The target is the HTH-type transcriptional repressor NsrR from a Flavobacteriales bacterium.

Target sequence: MFSKACEYGIRAAMCLASFGRTDRRMSIREVAERTGSPEAFTAKVLRKLVEGGVVVSQRGPHGGFLISPEQARKIRISHIVDLIDGDSVYKGCGLGLDTCDARKPCPLHDQFAKVRADLRSMLEGTTLHDVVNGVPLDRIILKR

Starting minibinder: DIKSQLKKIVAILKKMIDYVEKAFEEAKKKGDSKKIKETEKMLKNLISILRIILILLGFSPNQ

This is the structural model for those sequences.
């Protein structure tokens, strides 16, 4: 359903949004260390987030990756999901049945449809700011 | 608030995972290879959703 790239994309965005509260730019190495991800994979994920306008990248000795507090208030979690996985996570049966038929009774079909609808609504309504606001920097649980 | 809503979804997901795990074990007992395959797919998708929600709640998905 959600890819590993999507999971790490959300973690990377939370990391950058948290440290962006102090205007601190982060390198690929720093993001990878805090998210528990290989550097090459982190670079690929960050590239997608930069191309999608979620993360700002700057080259040079004072460069790095940043999500400012202003940007964090604009970015929905659904934007990150869309950039990495598209909208496929919301389509189809969602339970992975080979023959998904809404007319055929399934004990979990209606319950899962509601869970998925609620999840979509929350991801569309939740900003990076909403997620990281008030969380101390030493309490960011990206790697523990 | 967002964290309260996420916790409600976690509770629902955990119940769904428990139900599907029981269905998976029952299918293994019967040797129903189609049902085994279906329930494995269902578990993978439910766990994937749970991992995203736990990340947003500030928990490690591997713990």

All structures and binding outcomes here are a model's predictions, not measurements.

## Trial 1: L6I+I12G+S60A

By the model, L6I+I12G+S60A made the starting design far more likely to bind, and the result became the running best. In the binder's first helix, Ile6 kept leucine's contact with target Met122, while Gly12 gave up packing on target Gln111 and only grazed Val115. In the tail, Ala60 settled against target Leu142 and Lys143, whereas serine had hardly engaged. That packing may have helped, but the three substitutions cannot be separated here.

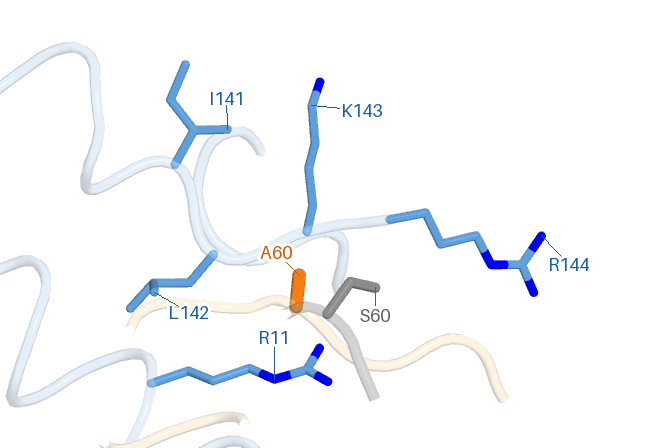
S60A near target Leu142 and Lys143, with the old side chain gray, the new one orange and target residues blue. Each close-up shows one of several predicted models, with close polar atoms joined by dashes; some don't hold up in repeat predictions, and the text doesn't count them.

## Trial 2: E38L+K41R+I52E

With E38L+K41R+I52E, all in the second helix, predicted binding became far less likely. Leu38 gained packing on target Leu97, but Arg41 only brushed target Gly96. Ile52 had rested on target Phe2 and Glu7; glutamate lost that packing and brought a negative charge beside Glu7. The binder shifted, and repulsion at this partly nonpolar site was a plausible contributor.

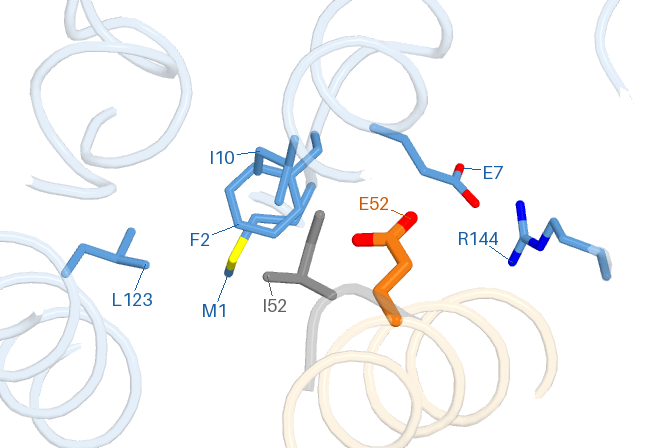
I52E with target Phe2, Glu7 and Ile10.

## Trial 3: D18P+I49M

The model judged D18P+I49M more likely to bind, and both substitutions were carried forward. Like isoleucine, Met49 touched target Phe112 and Leu119, but it exchanged target Met1 for Val115 and Arg116. A longer, flexible side chain may fit better along that target helix. Binder position 18 had no steady contact before or after, and since proline usually strains a helix, its contribution was unclear.

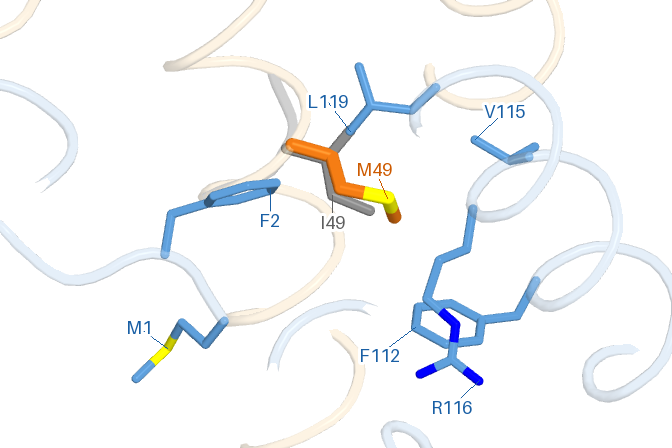
I49M among target Phe112, Val115, Arg116 and Leu119.

## Trial 4: S48D+G58L

S48D+G58L lowered the modelled likelihood of binding and was dropped. Binder Ser48 had hydrogen-bonded to the backbone of target Phe2. Aspartate bonded to the target's Met1 backbone instead and sat close to its Glu7, probably an unfavorable pairing of acids. Near the end of the second helix, Leu58 found no lasting partner despite its added bulk.

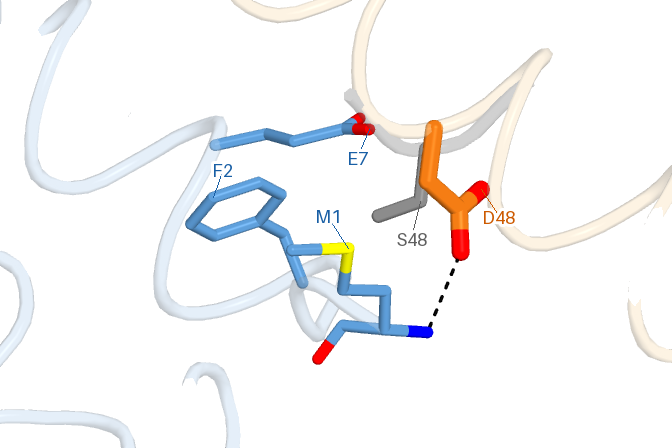
S48D beside target Met1, Phe2 and Glu7.

## Trial 5: Q5N+K14E+Y19K

Q5N+K14E+Y19K left the design about as likely to bind, by the model, so the running best stood. Asn5 still lay against target Met122, and binder position 14 stayed out of contact. Lys19 preserved tyrosine's packing on target Leu108 and added a hydrogen bond to target Gln111. Meanwhile, binder Ile2 lost target Met122, so small gains and losses may have cancelled.

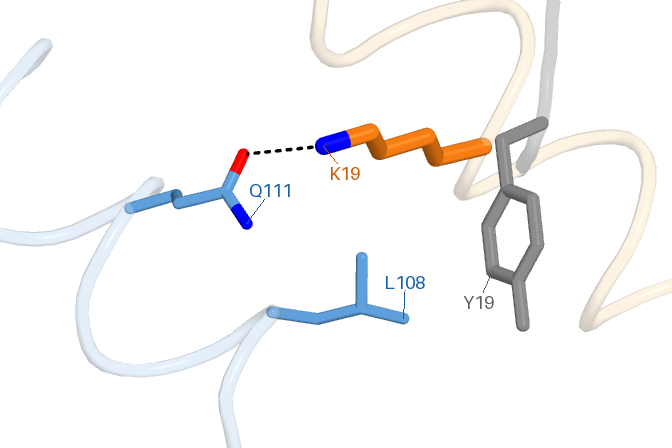
Y19K with target Leu108 and Gln111.

## Trial 6: N45M+I55L

The N45M+I55L variant was predicted less likely to bind and was not kept. Met45 added packing on target Leu95, but its side chain could not replace asparagine's hydrogen bond to the backbone of target Met1. Further along the second helix, Leu55 retained target Ile10 and Arg11 while trading Glu7 for Met14. The missing hydrogen bond is a reasonable explanation, though neither substitution was tested alone.

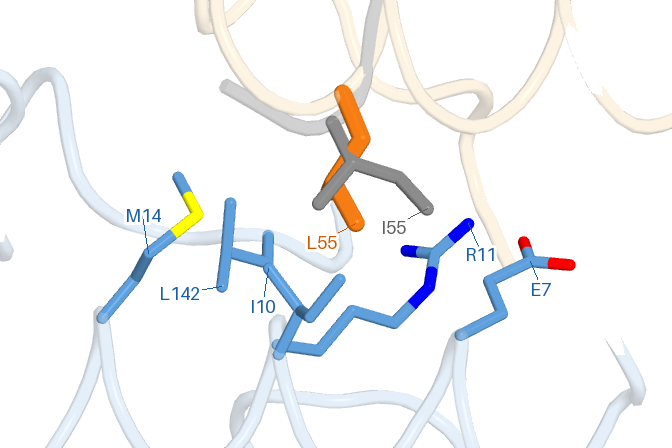
I55L near target Glu7, Ile10, Arg11 and Met14.

## Trial 7: N45D+Q63N

N45D+Q63N made no appreciable difference to the predicted chance of binding, and the running best was retained. Asp45, close to asparagine in shape, kept the hydrogen bond to the target's Met1 backbone and the packing on its Met1 and Phe112. Residue 63, at the binder's tip, had no stable contact in either form.

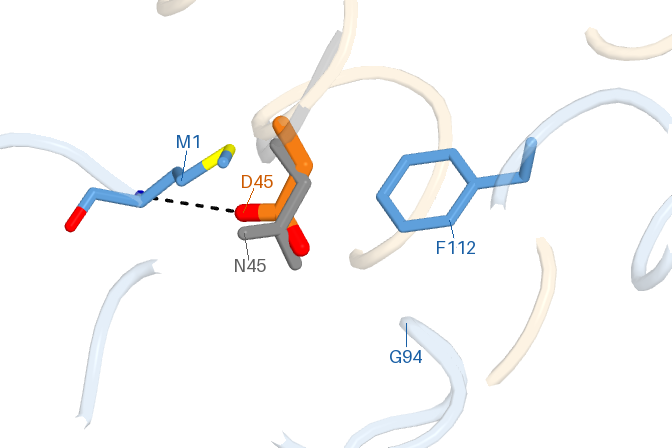
N45D with target Met1, Gly94 and Phe112.

## Trial 8: I2V+M16L

The model found I2V+M16L neither more nor less likely to bind, and the pair was set aside. The smaller Val2 held target Thr126 but no longer reached Met122. Leu16 stayed on target Gln111 and Phe112 and swapped Leu108 for Val115. Both first-helix positions seemed to tolerate a modest change of hydrophobic shape.

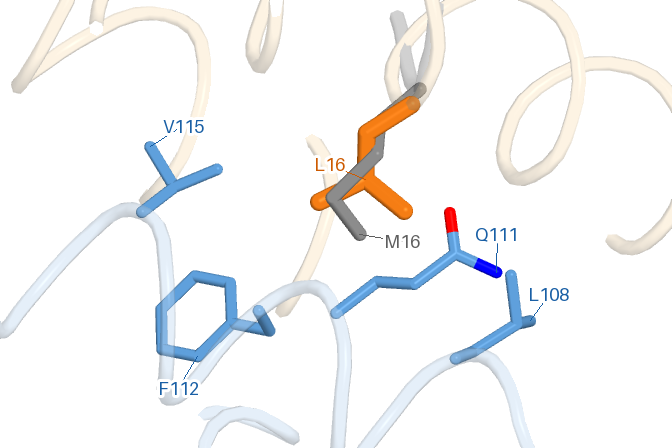
M16L among target Leu108, Gln111, Phe112 and Val115.

## Trial 9: I6L+K41T

Binding was less likely with I6L+K41T, by the model, so neither was adopted. Leu6 still touched target Met122, while Thr41 packed against target Leu95 instead of Gly96. The binder moved, separating its Lys8 from target Asp118 and its Ile55 from target Ile10. Either the altered branching at position 6 or the shorter side chain at 41 could have disturbed its seating.

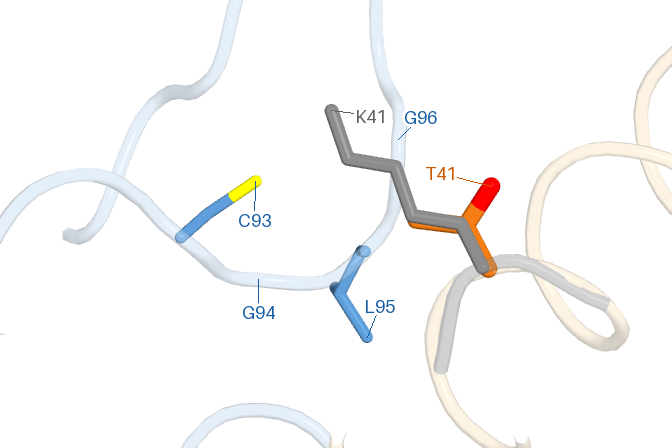
K41T beside the target segment from Cys93 to Gly96.

## Trial 10: I2V+Y19K+I52M

I2V+Y19K+I52M came out about level in predicted likelihood of binding and did not replace the running best. Val2 again lost target Met122, and Lys19 kept target Leu108. Met52 maintained the contact with target Phe2 and also reached Ile10. Set beside the earlier glutamate, this suggested that nonpolar character mattered more at binder position 52 than exact shape.

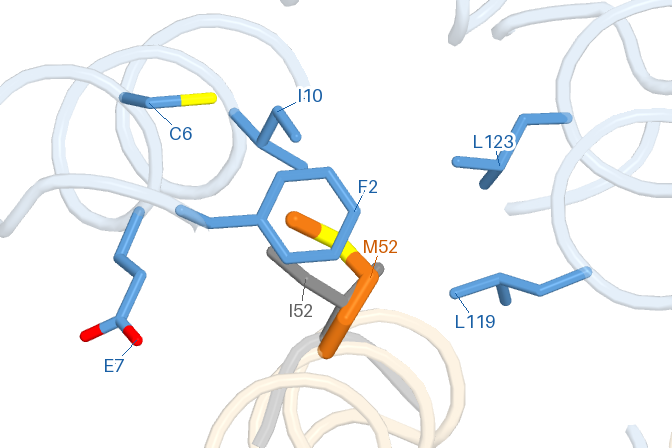
I52M with target Phe2, Glu7 and Ile10.

## Trial 11: I6L+Y19F

I6L+Y19F was less likely to bind in the model's estimate and was discarded. Leu6 remained on target Met122, but Phe19, lacking tyrosine's hydroxyl, only skimmed target Leu108. The binder shifted, and its Met16 lost Leu108 too. Both trials restoring Leu6 had now moved the binder and fared worse, hinting at a preference for isoleucine that the shared Met122 contact did not explain.

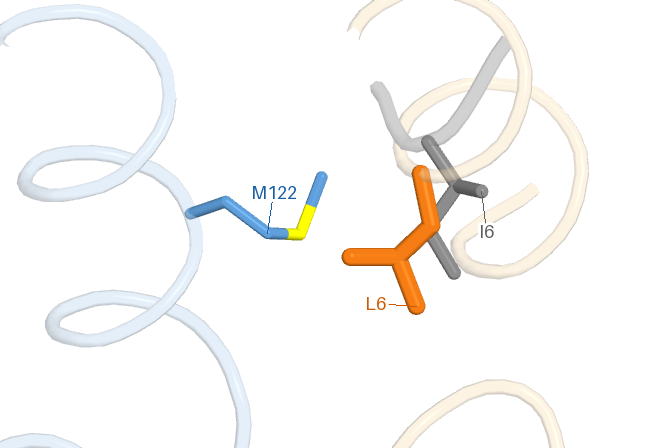
I6L against target Met122.

## Trial 12: K41L+S48M

K41L+S48M made binding far less likely, according to the model, and was rejected. Leu41 left target Gly96 for Met1. Met48 spread over target Phe2, Ser3 and Lys4, but forfeited serine's hydrogen bond to the Phe2 backbone. The binder changed position and lost first-helix contacts with target Leu108, Asp118 and Met122. Extra hydrophobic bulk apparently did not compensate for the original fit.

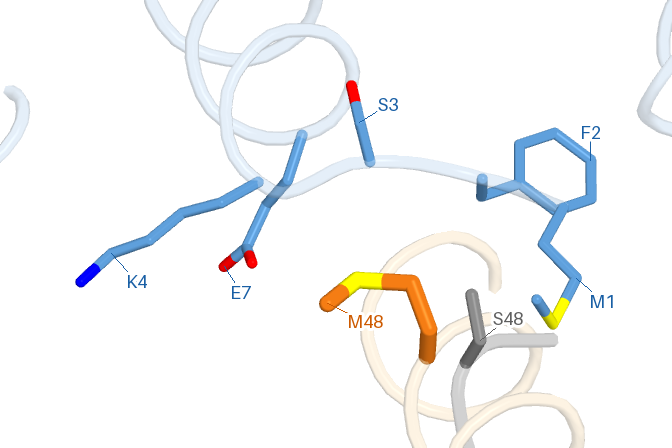
S48M alongside target Met1, Phe2, Ser3 and Lys4.

## Trial 13: I2V+L46K

The predicted chance of binding fell steeply with I2V+L46K, leaving the running best in place. Val2 kept only target Thr126, as before. Binder Leu46 had packed against target Phe112, whereas lysine made no steady contact, and the binder shifted. Because I2V had been tolerated in other combinations, the likelier cause was putting a charge where leucine had covered an aromatic ring.

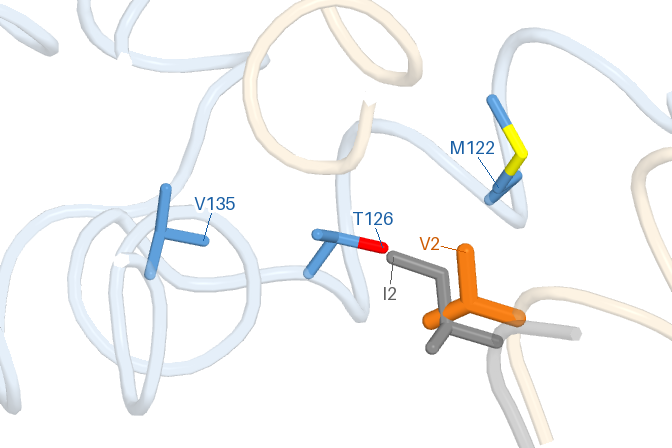
I2V near target Met122, Thr126 and Val135.

## Trial 14: L13D+I53L

L13D+I53L was more likely to bind, by the model, and became the running best. Asp13 stayed against target Val115, while Leu53 kept target Leu119 and released Met122. These contacts did not explain the gain, particularly with an acid beside a valine. The binder also repositioned, bringing its Ile52 onto target Glu7 and Ile10 and its Phe59 onto target Met14, which may have outweighed losses along the first helix.

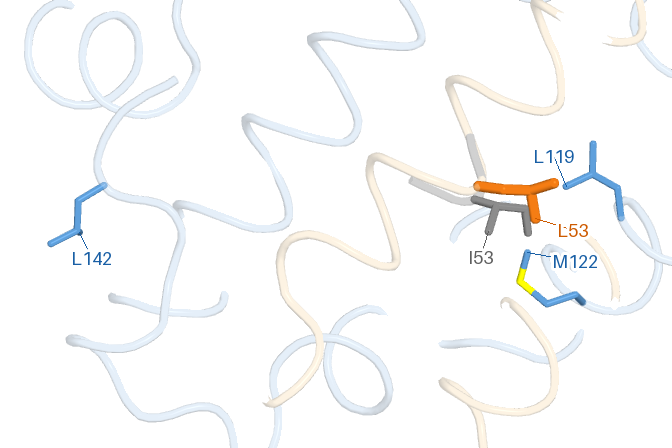
I53L with target Leu119, Met122 and Leu142.

## Trial 15: E38D+N45D

Against the new running best, E38D+N45D was predicted about equally likely to bind and was not taken forward. The shorter Asp38 only brushed the target loop where glutamate had packed on Leu97, although binder Lys34 gained a salt bridge to target Asp98. Asp45 again preserved the hydrogen bond to the target's Met1 backbone.

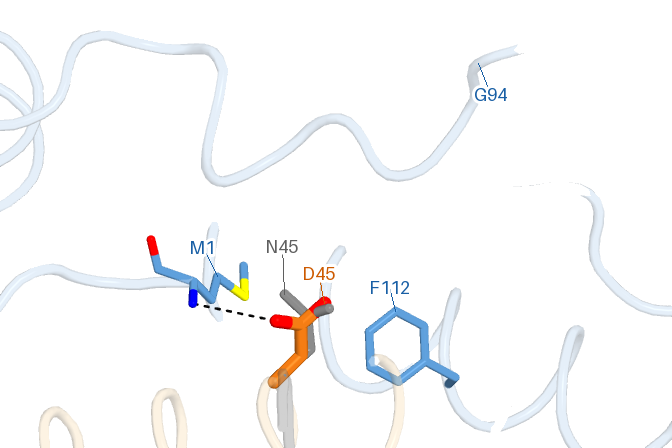
N45D near target Met1, Gly94 and Phe112.

## Trial 16: K37E+N45D

After K37E+N45D, the modelled likelihood of binding was essentially unchanged, and the running best stayed. Binder position 37 had no persistent target contact with either charge, which probably made the reversal easy to accommodate. Asp45 held the same backbone hydrogen bond and added packing on target Met1, without evident benefit.

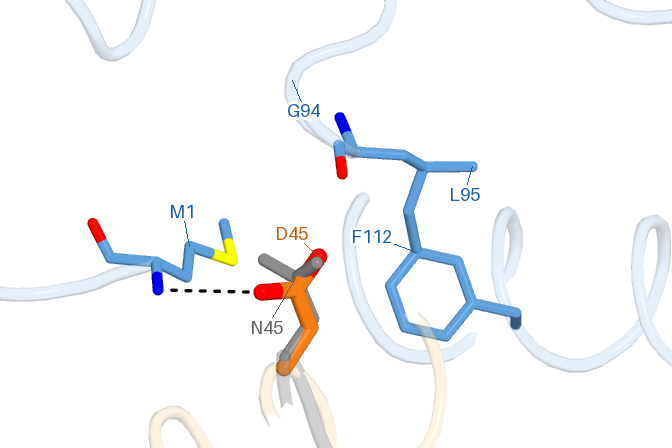
N45D among target Met1, Gly94, Leu95 and Phe112.

## The final design

The overall best came from trial 14 and carried L6I+I12G+L13D+D18P+I49M+I53L+S60A. By the model, it was far more likely to bind than the start, and its interface was predicted with confidence.

Final sequence: DIKSQIKKIVAGDKKMIPYVEKAFEEAKKKGDSKKIKETEKMLKNLISMLRILLILLGFAPNQ

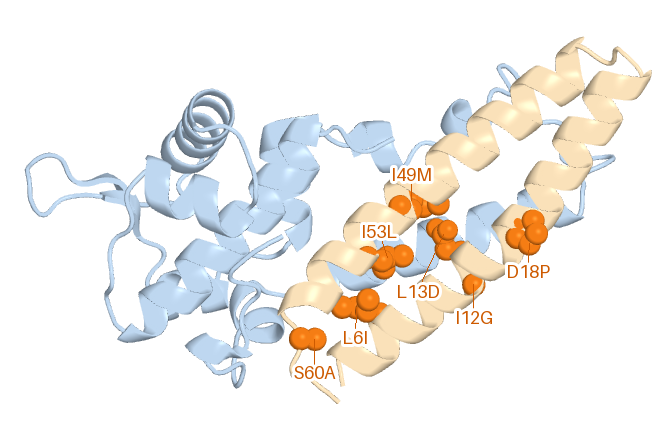
The whole final complex, with the target pale blue, the binder pale orange and side chains that differ from the start as orange spheres.

## What this target wants

The predictions favor a largely hydrophobic face across two helices. On the first, binder Ile2, Ile6 and Ile9 gather around target Met122, with isoleucine apparently preferred at 6. Binder Met16, Met42, Leu46 and Met49 surround target Phe112, and Met49 and Leu53 cover target Leu119. Further along, a nonpolar residue at 52 meets target Phe2 and Ile10, and binder Phe59 meets target Met14.

They also favor compact polar side chains that hydrogen-bond to the target's N-terminal backbone: asparagine or aspartate at 45 for Met1, and serine at 48 for Phe2. The changes to avoid appear to be acids at 48 or 52 near target Glu7, lysine at 46, and methionine at 45 or 48. Binder Lys41 is probably worth keeping, since every trial replacing it shifted the binder and lowered the predicted chance of binding. Because substitutions always came in combination, each of these preferences remains an inference.